# Mutations in a minibinder against the oxytetracycline synthase acyl carrier protein

The starting design is a 68-residue, three-helix minibinder set against a largely helical face of the acyl carrier protein from the actinomycete oxytetracycline polyketide synthase. All structures here are predictions, and every statement about binding is inferred from them, with nothing measured.

Target sequence: MTTRELLSLDDLRRILREAAGDDDTVDIDGDILDTPFVELGFDSLAILETVSRVSREFSVALPDEVVERCDTPRAFLEDVNRTLTGV

Starting design: SPAEEADAARFRRLLAEMRRLLDEYFALARAAGSDLGDNPRAIKRYVYGRMDPEDIQFRKDYLRRKAQ

The binder's first helix runs across target Leu45, Leu48 and Val67, with its Arg12 and Arg19 forming salt bridges to target Glu68 and Asp64. The second helix covers target Leu45 and reaches the region from Ala19 to Asp22. The third meets target Pro36, Ser44 and Glu68. Each variant is made from the best design so far and compared with it.

## Met18 to Val

Changing Met18 to Val is predicted to weaken binding. In the first helix, methionine lies against target Ser44 and Leu45, whereas valine touches Leu45 and Leu48. The short, branched side chain may fill this space less well, and it is also less suited to a helix. Met18 stays.

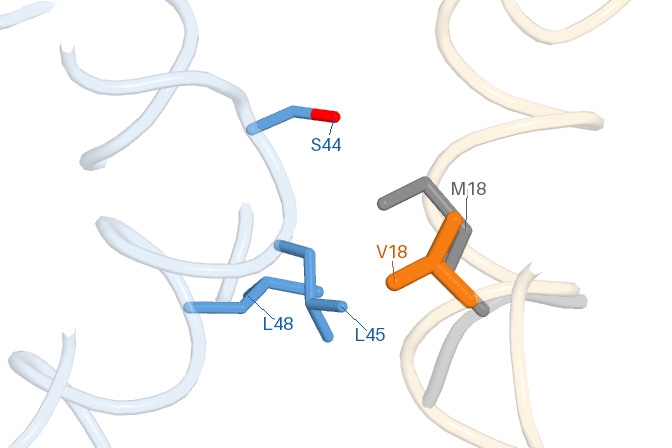
Binder Met18 to Val, with the old side chain in gray, the new one in orange, and target Ser44, Leu45 and Leu48 in blue. The close-ups each come from a single predicted structure, whose polar contacts are dashed; the text follows the consensus of the predictions, so the two can differ.

## Phe11 to His and Ala67 to Thr

With Phe11 to His and Ala67 to Thr, the modelled interface deteriorates sharply. His11 still rests against target Glu68, and Thr67, in the third helix, adds target Val38 and Asp71 to alanine's contact with Pro36. However, Glu68 loses its hydrogen bond from binder Tyr62 and its contact with binder Lys66. The larger threonine may displace the third helix, although the two mutations cannot be judged separately. Both are dropped.

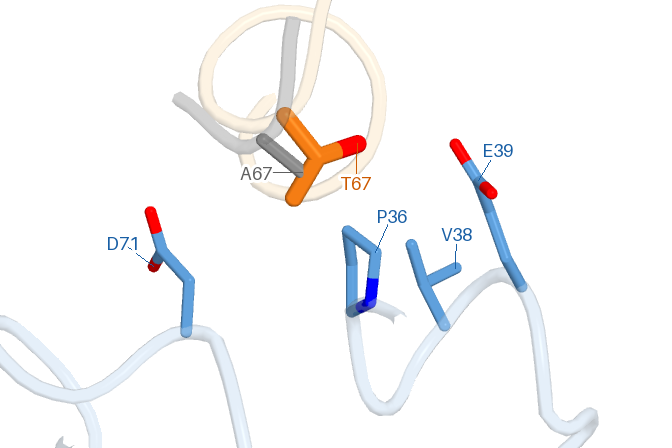
Binder Ala67 to Thr, with target Pro36, Val38, Glu39 and Asp71.

## Phe26 to Pro and Tyr62 to Trp

The variant combining Phe26 to Pro and Tyr62 to Trp scores about level with the starting design. Proline gives up the first helix's contact with target Glu49, while tryptophan still leans on target Glu68 without tyrosine's hydrogen bond. A new salt bridge between binder Arg41 and target Asp23 may help offset these losses. Neither mutation is retained.

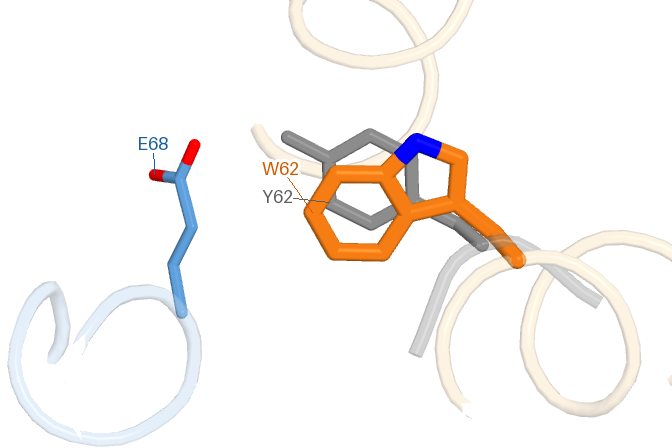
Binder Tyr62 to Trp, beside target Glu68.

## Asp38 to Trp

Asp38 to Trp leaves predicted binding essentially unchanged. In the loop after the first helix, aspartate only grazes target Arg53, whereas the indole ring lies against both Glu49 and Arg53. Covering these charged surface residues seems to bring little net benefit, and Asp38 remains.

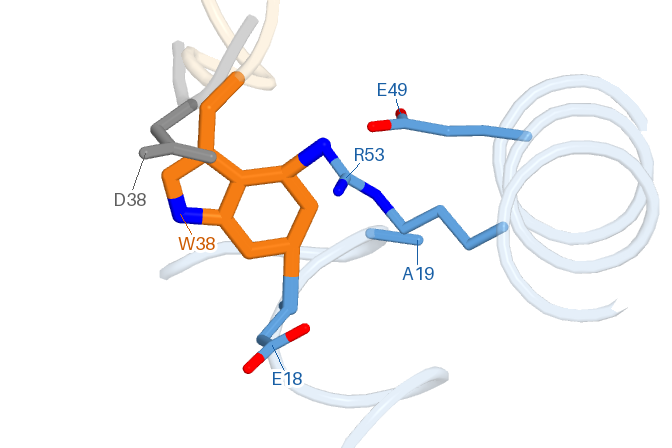
Binder Asp38 to Trp, with target Glu18, Ala19, Glu49 and Arg53.

## Tyr48 to His

The modelled interface improves when Tyr48 becomes His. This second-helix residue keeps its contact with target Leu45 but loses the hydrogen bond to target Asp43. Elsewhere, binder Phe11 meets target Ser44, binder Ile43 meets target Glu49, and binder Asp38 gains a backbone hydrogen bond with target Arg53. The smaller ring may let the binder settle more closely. His48 is carried forward.

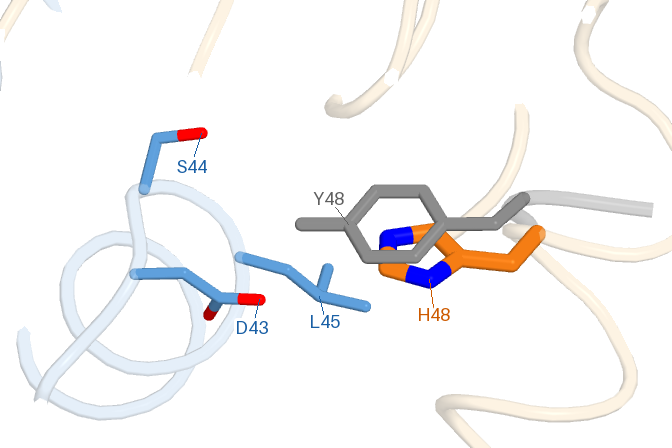
Binder Tyr48 to His, with target Asp43, Ser44 and Leu45.

## Ala8 to Pro and Arg59 to Met

Together, Ala8 to Pro and Arg59 to Met are predicted to strengthen binding. Position 8, early in the first helix, only brushes target Glu68 with either side chain. In the third helix, methionine gives up arginine's hydrogen bond to target Ser44 and hardly reaches it. Binder Ile43 gains contact with target Leu45, and binder Tyr62 with Glu68, while binder Phe11 leaves Ser44 and binder Lys66 loses a hydrogen bond to the Glu68 backbone. The benefit may therefore be indirect, and cannot be assigned to either mutation. Both are kept.

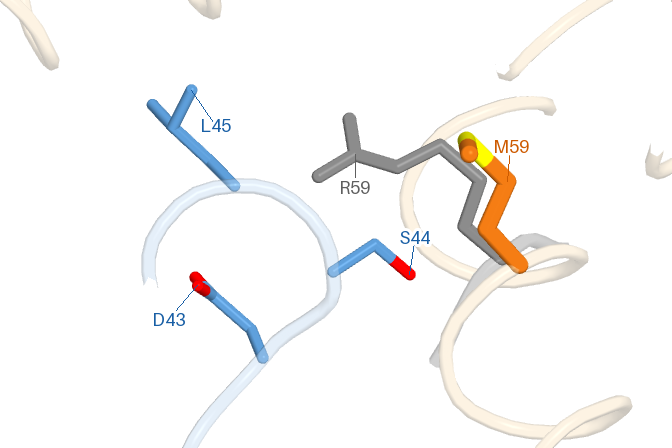
Binder Arg59 to Met, with target Asp43, Ser44 and Leu45.

## Tyr62 to Ser

Tyr62 to Ser scores below the best design so far. Tyrosine both rests against target Glu68 and hydrogen bonds to it, while serine makes no lasting contact with the target. Since the earlier tryptophan variant held its level without that bond, the ring's reach and surface may matter more than its hydroxyl. Tyr62 stays.

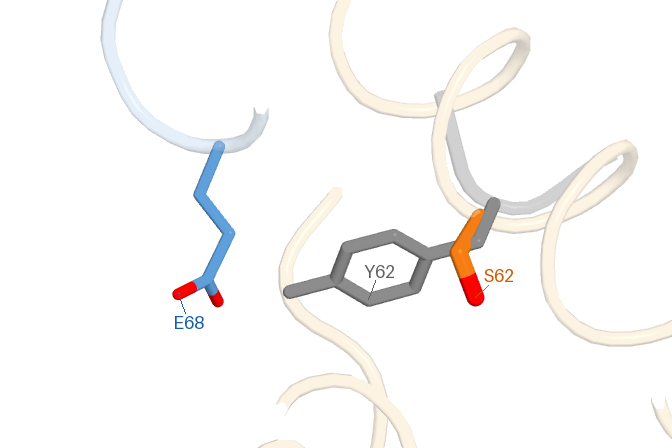
Binder Tyr62 to Ser, beside target Glu68.

## Phe11 to Val and Leu22 to Lys

A variant carrying Phe11 to Val and Leu22 to Lys is predicted to bind worse. Val11 still touches target Glu68. Lys22 keeps leucine's contact with target Leu48 and adds a salt bridge to Glu49 and a hydrogen bond to Ser52. However, binder Leu15 and Met18 both lose Leu48, and Met18 also loses target Leu45. The polar gains apparently fail to repay the loosened hydrophobic packing of the first helix, and the pair is discarded.

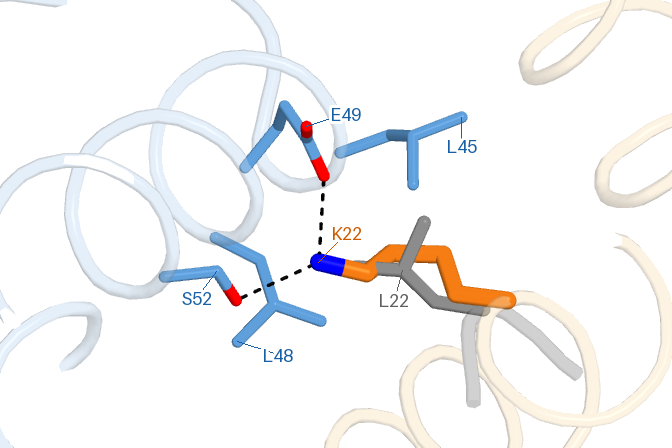
Binder Leu22 to Lys, with target Leu45, Leu48, Glu49 and Ser52.

## Leu15 to Tyr and Leu22 to Phe

Leu15 to Tyr with Leu22 to Phe is computed to be unfavorable. Tyr15 meets the same target residues as leucine, namely Leu48, Asp64 and Val67, and Phe22 extends beyond Leu48 to Glu49 and Ser52. Meanwhile, binder Arg19 loses its hydrogen bond to Ser52, and binder Pro40 and Tyr62 lose packing against target Ala20 and Glu68. The rings may be too bulky for this closely fitted stretch, so both leucines remain.

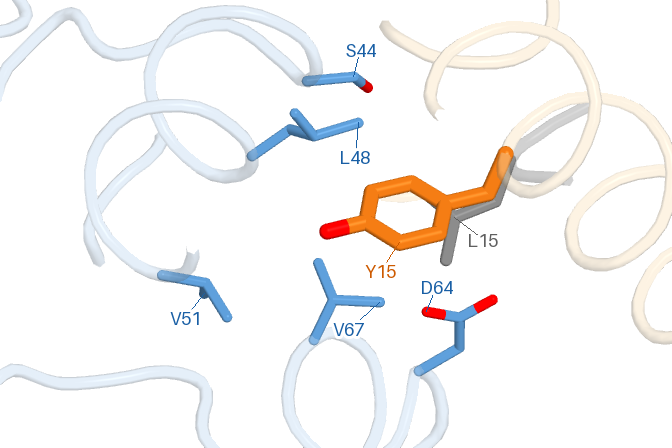
Binder Leu15 to Tyr, with target Ser44, Leu48, Val51, Asp64 and Val67.

## Phe26 to Lys

With Phe26 changed to Lys, the variant scores above the best design so far. By this stage phenylalanine has no persistent target contact, whereas lysine forms a salt bridge with target Glu49. Pairing that carboxylate at the interface edge probably outweighs the nearby like charges, with Lys26 close to target Arg56 and binder Asp38 close to Glu49. Lys26 is carried forward.

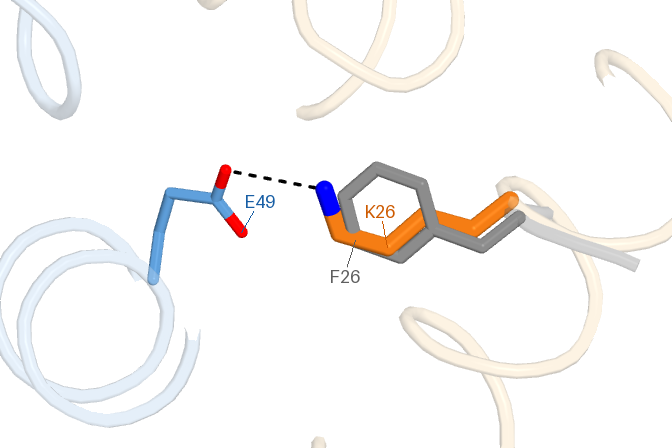
Binder Phe26 to Lys, beside target Glu49.

## Phe11 to Tyr

Phe11 to Tyr makes no clear difference to predicted binding. The ring stays against target Glu68, and the added hydroxyl hydrogen bonds to target Ser44. That bond may do little more than replace bonds to water. Phe11 is retained.

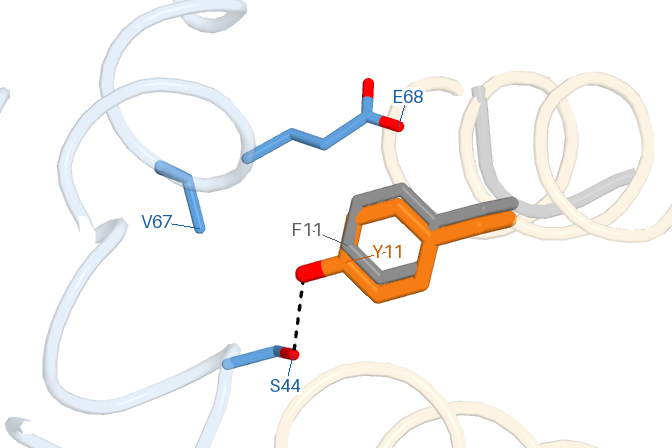
Binder Phe11 to Tyr, with target Ser44, Val67 and Glu68.

## Ile43 to Ser and Lys66 to Tyr

Introducing Ile43 to Ser alongside Lys66 to Tyr is predicted to weaken binding. In the second helix, isoleucine sits against target Leu45 and Glu49, while serine scarcely reaches Leu45. In the third, tyrosine gives up lysine's contact with target Glu68 and only skims Asp71. Binder His48 also loses Leu45, and binder Arg12 loses its packing against Glu68. Despite new contacts elsewhere, thinner coverage of either site could explain the result, and neither mutation is kept.

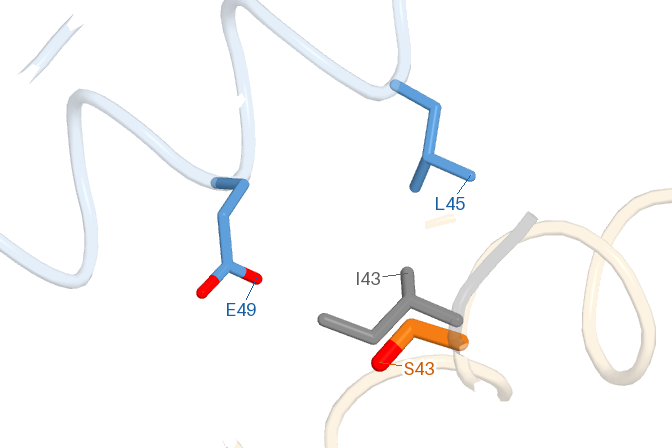
Binder Ile43 to Ser, with target Leu45 and Glu49.

## Arg12 to Tyr

The Arg12 to Tyr variant is predicted to bind about as well as the best design so far. Tyrosine trades the salt bridge with target Glu68 for a hydrogen bond, stays against that residue and also reaches target Glu65. Binder Lys66 gains a salt bridge with target Asp71. These exchanges appear to balance, and Arg12 stays.

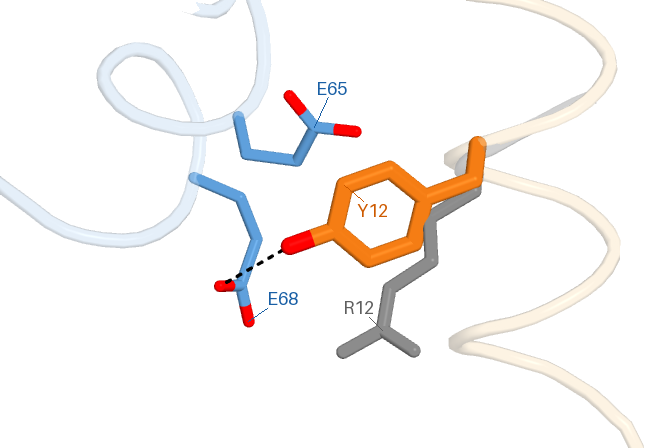
Binder Arg12 to Tyr, with target Glu65 and Glu68.

## Arg41 to His

Arg41 to His is computed to be neutral. Although this second-helix arginine pairs with target Asp22 in the starting design, it has no stable target contact in the best design so far. Histidine has none either, which fits the outcome. Arg41 remains.

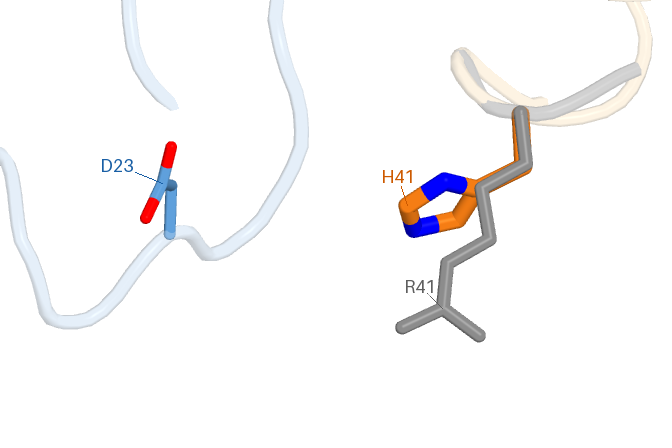
Binder Arg41 to His, near target Asp23.

## Arg41 to Asp and Ile43 to Pro

Arg41 to Asp combined with Ile43 to Pro scores far below the best design so far. Asp41 places a negative charge against target Asp23. Pro43 loses target Glu49, hardly meets Leu45 and may distort the second helix. Binder Asp38 also loses its backbone hydrogen bond with target Arg53 and its salt bridge with Arg56. Repulsion and lost packing could both contribute, and the pair is rejected.

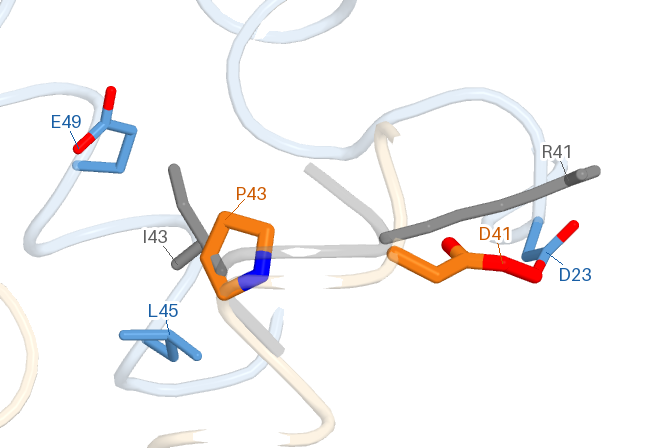
Binder Ile43 to Pro and Arg41 to Asp, with target Asp23, Leu45 and Glu49.

## Leu15 to Phe and Lys66 to Asn

The modelled interface deteriorates with Leu15 to Phe and Lys66 to Asn. Phe15 keeps leucine's contacts with target Leu48, Asp64 and Val67, while Asn66 leaves target Glu68 and only brushes Asp71. Binder Tyr62 comes away from Glu68 altogether. Binder Arg19 loses its hydrogen bond to target Ser52, as it did in the Tyr15 variant. This suggests that a ring at position 15 crowds its neighbor, although no variant isolates it. Both mutations are dropped.

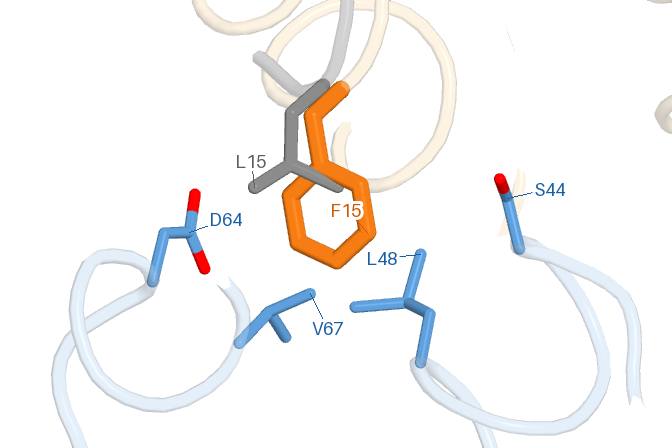
Binder Leu15 to Phe, with target Ser44, Leu48, Asp64 and Val67.

## The final design and what the target favors

The best design overall carries Ala8 to Pro, Phe26 to Lys, Tyr48 to His and Arg59 to Met. It scores far above the starting design, and its interface is predicted with confidence.

Final design: SPAEEADPARFRRLLAEMRRLLDEYKALARAAGSDLGDNPRAIKRYVHGRMDPEDIQFMKDYLRRKAQ

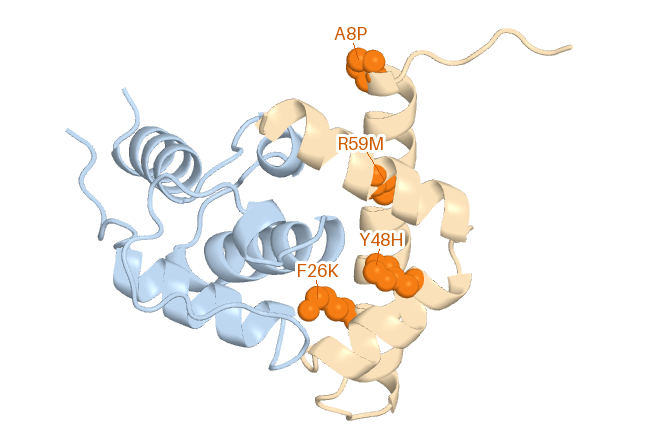
The whole final complex, with the target in pale blue, the binder in pale orange and the side chains that differ from the start as orange spheres.

The predictions favor close hydrophobic coverage of target Leu45, Leu48 and Val67. Binder Leu15, Met18 and Leu22 supply it from the first helix, while Ile43, Val47 and His48 surround Leu45 from the second. Unbranched methionine is preferred to valine at binder position 18, and histidine to tyrosine at 48.

Around this core, the models favor partners for the target's acidic residues. Binder Lys26 pairs with target Glu49, and binder Arg19 with target Asp64 and Ser52. Target Glu68 is enclosed by an aromatic ring at binder position 11, arginine or tyrosine at 12, a large ring at 62 and lysine at 66.

The predictions disfavor shrinking binder residue 18 or 62. On the less certain evidence of paired mutations, they also argue against rings at 15, lysine or phenylalanine at 22, serine or proline at 43, aspartate at 41 beside target Asp23, and replacing Lys66 or Ala67. An added contact does not reliably improve predicted binding, especially when existing packing is lost with it.